The binder covers the exposed edge of a β-sheet, and the side chains beside it, on an FBA_2 domain-containing protein from Caenorhabditis tropicalis.

Target: MSIHNLMEVDCGLLFIAKSRLTNEDVNLFLNQWMNGGNPKLRRLYLRLKHFILGTILNGIEGIWRDDHDWITYTSFDNLKCQFNSSFEIRRNDGTIASIVSTGRFEQQDFSVYIWPDYKGVPYPLNTNDYE

Starting binder, a 74-residue minibinder: MERVSFEEGTFKDSRGNAFHIFIVDSPEVVPELLEILKSYNVEEEDLEFLRSPFQAAAESGNPEYSIAVVVEDD

The predicted pose of the binder on its target:
Amino acid sequence: MSIHNLMEVDCGLLFIAKSRLTNEDVNLFLNQWMNGGNPKLRRLYLRLKHFILGTILNGIEGIWRDDHDWITYTSFDNLKCQFNSSFEIRRNDGTIASIVSTGRFEQQDFSVYIWPDYKGVPYPLNTNDYE
Amino acid sequence: MERVSFEEGTFKDSRGNAFHIFIVDSPEVVPELLEILKSYNVEEEDLEFLRSPFQAAAESGNPEYSIAVVVEDD
Repeated sequence: MSIHNLMEVDCGLLFIAKSRLTNEDVNLFLNQWMNGGNPKLRRLYLRLKHFILGTILNGIEGIWRDDHDWITYTSFDNLKCQFNSSFEIRRNDGTIASIVSTGRFEQQDFSVYIWPDYKGVPYPLNTNDYE
Repeated sequence: MERVSFEEGTFKDSRGNAFHIFIVDSPEVVPELLEILKSYNVEEEDLEFLRSPFQAAAESGNPEYSIAVVVEDD
């Protein structure tokens, strides 16, 4: 599967139910999103069996957020996605995304939440820390 | 007359590997789509995760809430 074809999907929610995507493919996707790809995307979800977060985030400038405050992202199905640890990235137009991974023993759920959420709530943390 | 209200696109990469993209636009097709995904060996756990988002997206009618699911052929 070519990651290039995923960059042409014009949707708000992208679930990857079954794939041979690698950590390097996800890294390329994130870089291209930061450069203007997938402009309607609001949420990405996938599972990786051989998850290597360092590879996924390689060369990507961003901020680790591990504050005590829980962040709530409300999805379009009214599901409240809550996290207190994320990697914050910014695309070239200033749009902010939260990268969240949650792991079980042999696989990780990987999510990208693109703000504002589906209820119009903006990103709740201060972004003045970008270098 | 009953119509199926979802779109399916099939793409191939430069190596000939195929994948499928489904966009759901009617709640009536959600059971059929889940059966199609099952035929591609999508696990029951993932099918259950997709049910609520598919239903909500189909009921919204808003293109910003559309869903695309990527399933590679084995």

The binder's third strand and its flanking residues pair with the target backbone from L13 to K18. Its second helix lies against the target's F15 and F76, and its acidic side chains meet the target's K18, R20, R42 and R47. All structures and changes in binding described here are computed predictions, not observations.

The first candidate is R15D/S52E. The binder's R15, in a loop, has no steady contact with the target, and S52, in the second helix, only grazes the target's D77. The calculation favors the pair, which becomes the current lead. Neither new residue holds a contact, so the interface offers no direct explanation. The added negative charge may suit a site rich in basic residues.

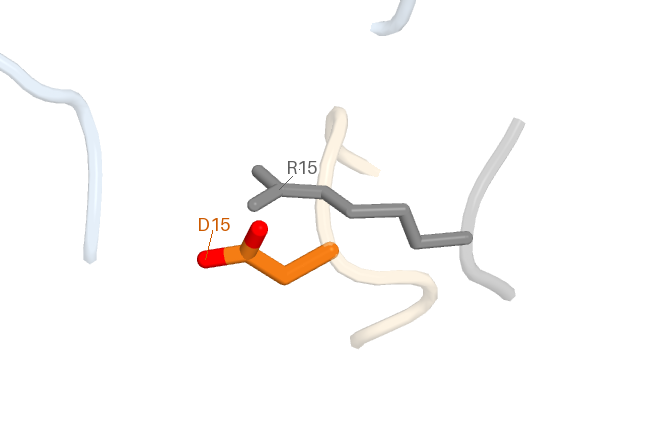
R15D, with no target residue near enough to draw; close-ups show old side chains in gray, new ones in orange and target residues in blue. These views use one predicted model apiece and draw its polar contacts as dashes; the discussion ignores those that don't recur across predictions.

In S14R/F49V, the binder's loop residue S14 brushes the target's S2 and D25, while F49, in the second helix, rests on the target's F15 and Y45. This candidate is disfavored and set aside. R14 finds no steady partner, and V49 keeps Y45 but loses F15. The binder's V71 gains the target's K18, but its E45 loses a salt bridge to R47. The losses may outweigh the gain in this setting, though neither swap can be singled out.

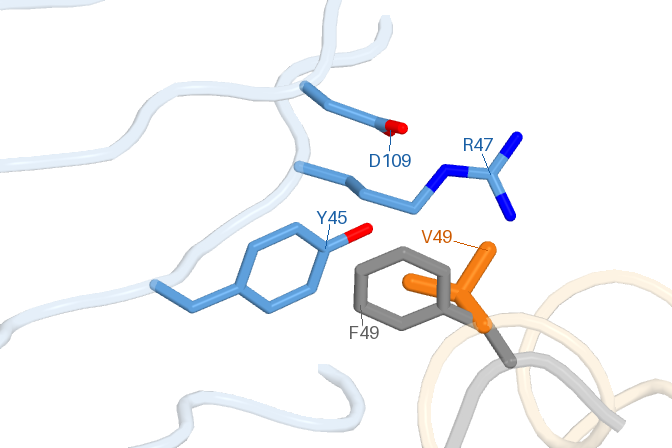
F49V beside the target's Y45, R47 and D109.

F19M/E72S changes two binder strands. F19 lightly touches the target's S2 and N5. E72 pairs with the backbone of the target's K18, lies against S19 and R20, and forms a hydrogen bond and a salt bridge with R20. The calculation disfavors the swaps and gives no reliable pose. Serine cannot replace the salt bridge, a plausible cost, although F19M may contribute.

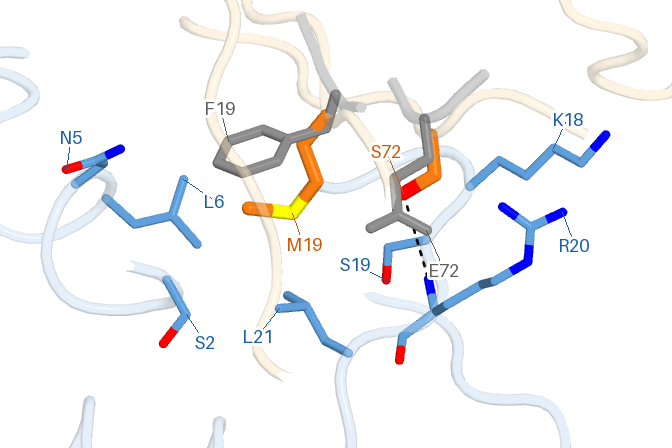
E72S and F19M with the target's S2, N5, K18, S19 and R20.

F19I/E45D/A68L/E72K alters the same two residues, along with the binder's E45, which bridges to the target's R47, and A68, which sits against C11 and pairs with the backbone of L13 and F15. The combination is strongly disfavored, and its placement is uncertain. Lysine would put a positive charge beside the target's R20, and leucine may crowd the paired strands, but the individual effects cannot be separated.

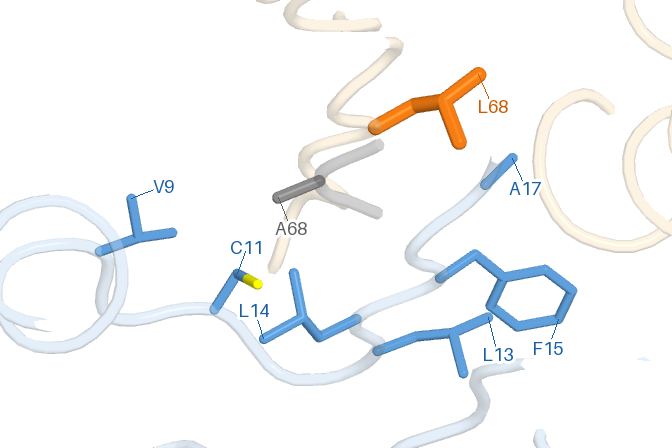
A68L among the target's V9, C11, L13 and F15.

I21F/Y40G replaces a second-strand isoleucine that leans on the target's V9 and a first-helix tyrosine that shares a backbone hydrogen bond with the target's K18. The calculation strongly disfavors it, yielding no dependable complex. Phenylalanine may fit poorly in the isoleucine's place, and glycine tends to loosen a helix.

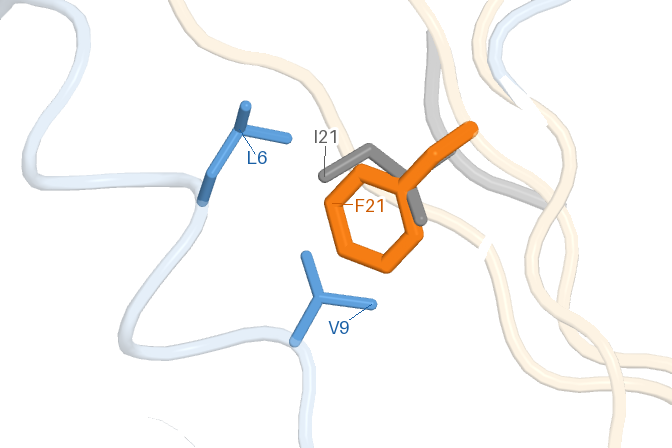
I21F near the target's L6 and V9.

I21M/F49K again changes the binder's contact with V9, together with the ring that lies on the target's F15 and Y45. This pair is disfavored, with no trustworthy pose. Lysine would bring charge to an aromatic patch near target arginines, while methionine lacks the rigid, branched shape of isoleucine.

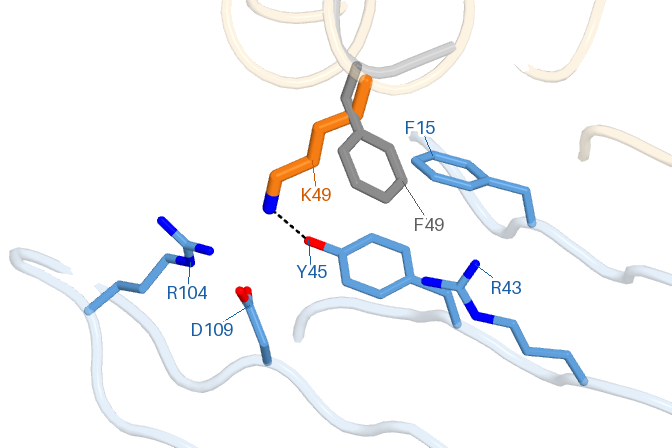
F49K with the target's F15, R43, Y45 and R104.

In F11S/D73Q, the binder's F11, on the first strand, contacts the target's N5, and D73, in the tail, shares a backbone hydrogen bond with the target's R20. The swaps are strongly disfavored by the calculation, and the binder cannot be placed with confidence. Losing a large ring may undermine the binder's own packing, and glutamine removes a negative charge near R20.

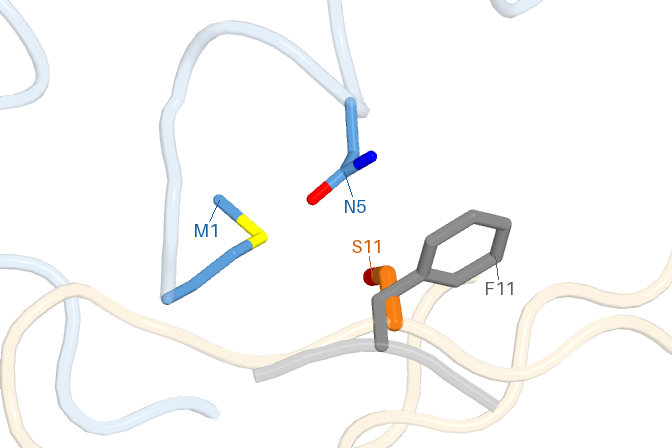
F11S beside the target's M1 and N5.

S14R/S66P combines the earlier swap at S14, which skims the target's S2 and D25, with one at the entrance to the third strand, where S66 hydrogen-bonds to the backbone of the target's G12 and L13. The calculation favors this candidate, and it takes over as the current lead. P66 keeps the backbone pairing and adds contact with C11, while the binder's Y65 and V71 gain the target's G12 and K18. R14 again has no steady partner. Proline restricts the backbone and may hold it ready for pairing, though its effect is not isolated.

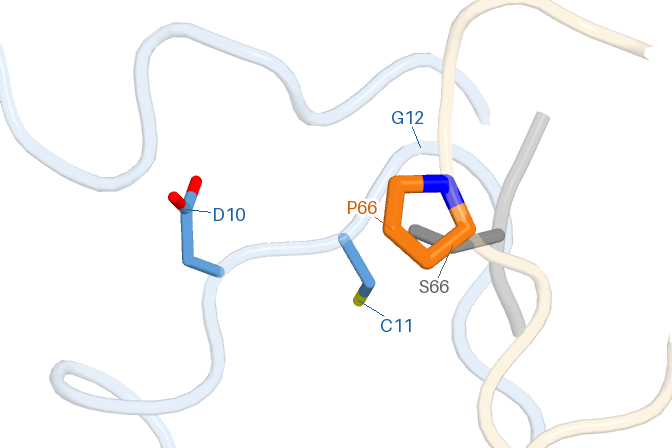
S66P next to the target's D10, C11 and G12.

I21K/E64D changes the binder's I21, now only just reaching the target's V9, and E64, a loop residue with no steady contact in the current lead. It is strongly disfavored, and no reliable pose emerges. Every replacement of I21 has accompanied a setback, always with another swap. A role in the binder's hydrophobic core could explain why so light a contact seems sensitive.

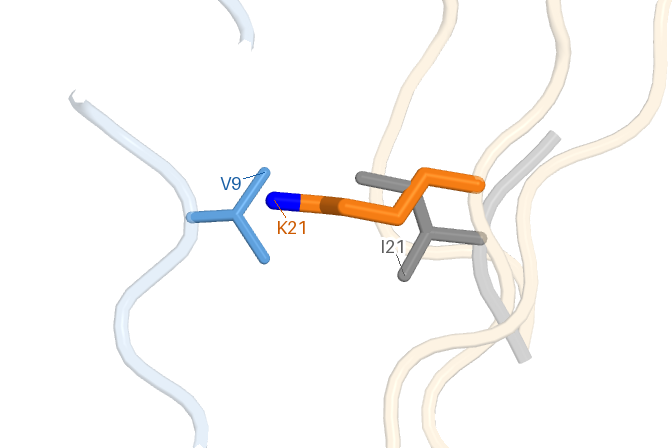
I21K near the target's V9.

R14K/D74H exchanges the binder's unengaged R14 and its terminal D74, which forms a salt bridge with the target's K18. The calculation strongly disfavors the result. K14 reaches the target's M1 and the binder's P53 gains F15, but H74 merely brushes R20 and P66 loses C11. The missing salt bridge is a likely cost, since histidine offers lysine no negative charge.

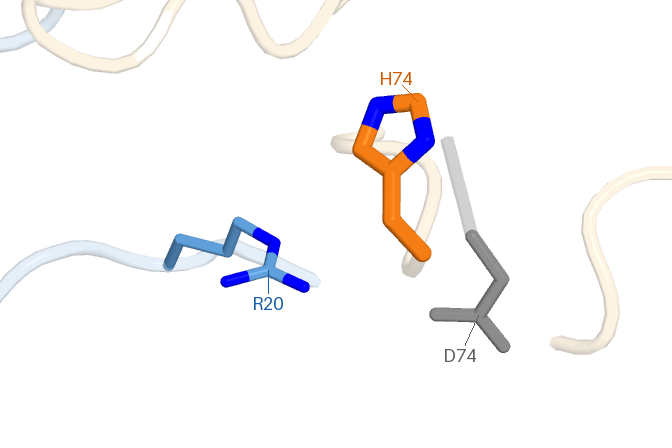
D74H beside the target's R20.

V69T/V71M falls within the pairing strand, where the binder's V69 rests on the target's F15 and V71 on K18. These swaps are strongly disfavored, leaving the pose unresolved. Threonine keeps valine's shape but brings a hydroxyl to a nonpolar contact, and methionine gives up the β-branching that suits a strand.

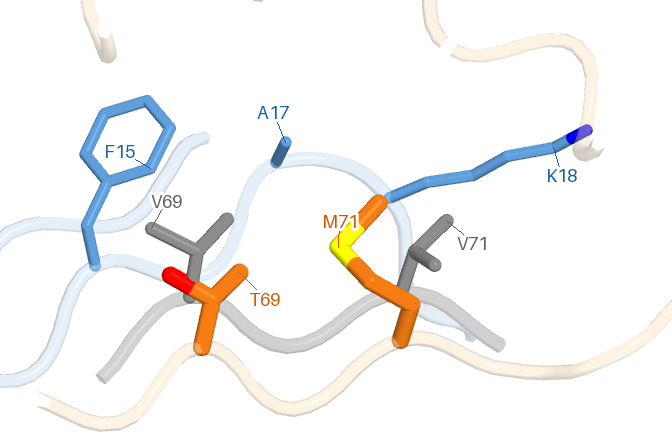
V71M and V69T with the target's F15, A17 and K18.

F49Y/E64Y/V69M/D73K is spread across the binder. F49 now just touches the target's Y45, E64 has no steady partner, V69 lies on F15, and D73 shares its backbone hydrogen bond with R20. The calculation strongly disfavors the set and finds no convincing pose. Disturbed packing at F15 or charge reversal beside R20 could be responsible, as could either tyrosine.

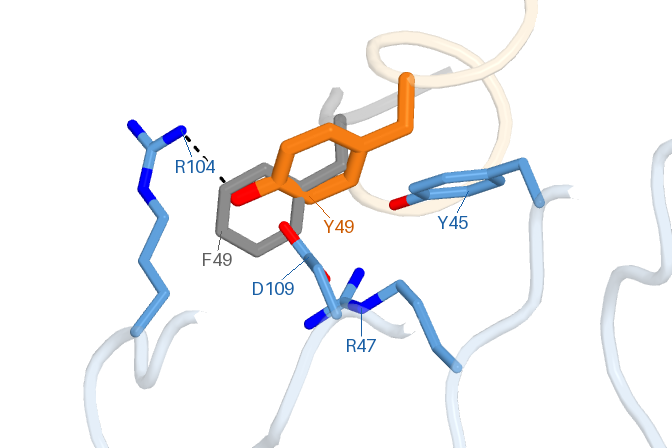
F49Y among the target's Y45, R47, R104 and D109.

In G9R/P53S/A57I/E64P, the binder's G9 (first strand), P53 (second helix) and E64 make no steady contacts, and A57 (second helix) grazes the target's L13. The set is favored by the calculation and becomes the current lead. P64 nestles against the target's G12, L13, R42 and D77, and S53 meets F15. R9 brushes E8 and V9, and I57 brushes L13 and D77. The binder's N62 gains a backbone hydrogen bond with R42, while its D13 and Y65 lose the target's M1 and G12. A firmer, better-seated loop is a plausible reason, although the credit belongs to the group.

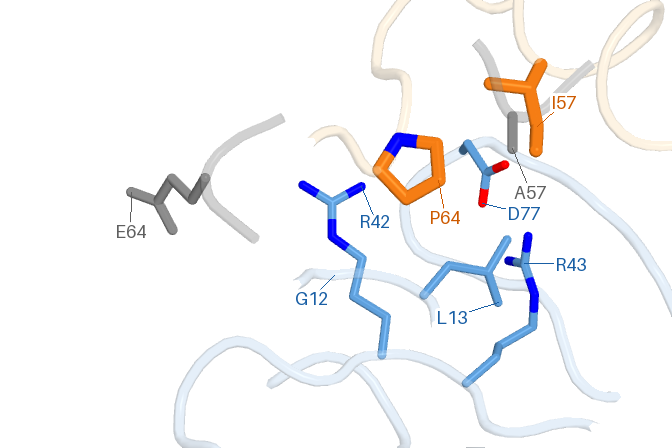
E64P and A57I with the target's G12, L13, R42 and D77.

S53M/N62R replaces the binder's serine on the target's F15 and its loop asparagine, which hydrogen-bonds with R42 and F76 and lies against the latter. The calculation rates it about level with the current lead, which is retained. M53 reaches the target's L13 and Y45 instead of F15, and R62 stays on F76 without the hydrogen bonds. The binder's F54 and I67 also lose F15, so gains and losses appear to cancel.

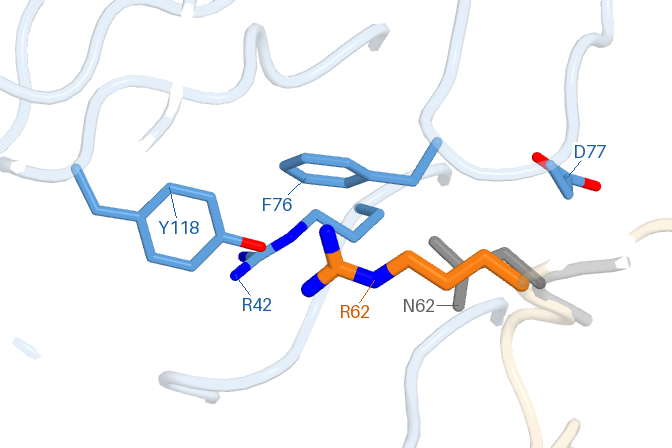
N62R with the target's R42, F76, D77 and Y118.

E45H/F49V changes successive turns of the second helix. The binder's E45 now makes only glancing contact with the target's R47, and F49 lies on F15 and Y45. Favored by the calculation, this pair becomes the current lead. H45 lies against the target's R47 and D109 and hydrogen-bonds to D109. V49 keeps both aromatic partners, and the binder's D46 gains a hydrogen bond to the target's Y45, although S53, F54 and I67 lose F15. F49V was earlier part of a disfavored pair, so its value may depend on context: here it retains F15, and histidine can engage both a basic and an acidic neighbor.

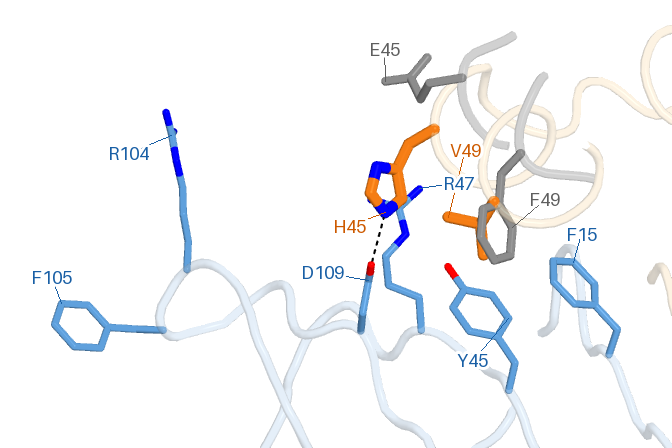
E45H and F49V with the target's F15, Y45, R47 and D109.

In E59V/P66V, the binder's E59, in the second helix, has no steady contact, and P66 pairs with the backbone of the target's G12. The calculation strongly disfavors the swaps, and the pose shifts. V59 meets the target's D77 and V66 meets L13, with further new contacts at L13, F15 and Y45. However, the binder's H45 leaves R47 and D109, and V49 leaves F15. Removing proline may free the loop and unseat the helix, though E59V could share the responsibility.

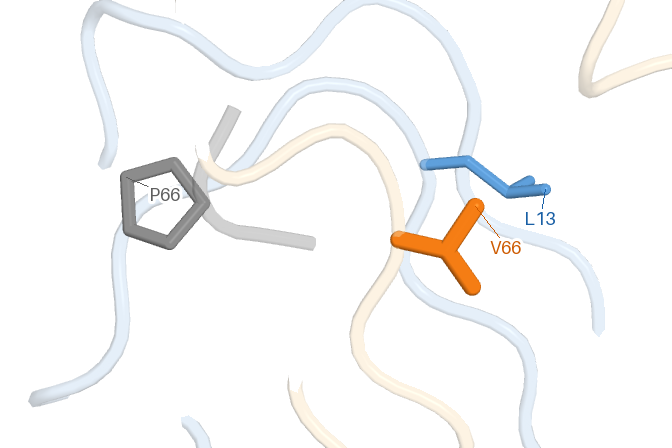
P66V beside the target's L13.

The best design carries G9R/S14R/R15D/E45H/F49V/S52E/P53S/A57I/E64P/S66P. The calculation strongly favors it over the starting binder and predicts its interface with confidence.

Final binder: MERVSFEERTFKDRDGNAFHIFIVDSPEVVPELLEILKSYNVEEHDLEVLRESFQAIAESGNPPYPIAVVVEDD

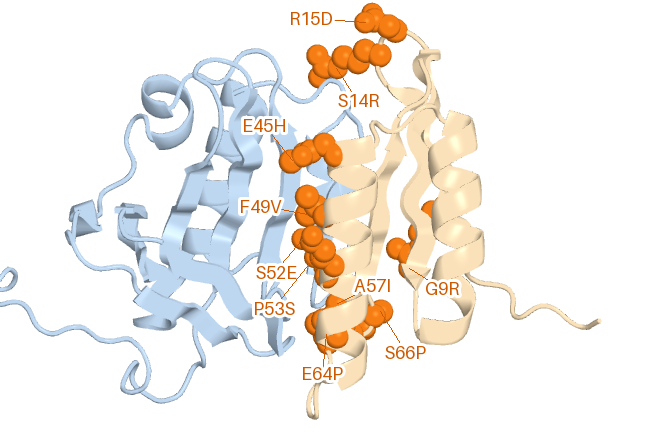
The final complex, with the target in pale blue, the binder in pale orange and side chains that differ from the start as orange spheres.

Against this target, the predictions favor a binder that extends the sheet, pairing its backbone from G12 to K18. Prolines at binder positions 64 and 66 suit the approach, and small or branched nonpolar residues at 67 to 71 suit the strand. The binder's V49, L50 and V69 cover the target's F15. Acidic residues at binder positions 72 to 74 complement the target's K18 and R20, while E43, H45 and D46 engage its R47, D109 and Y45.

The predictions argue against removing the tail's negative charge, enlarging A68, replacing the valines at 69 and 71, or disturbing the binder's F11, F19 and I21, whose modest contacts may conceal a role in folding. Because every swap came in a group, these preferences are inferences and are best supported in the combinations tried.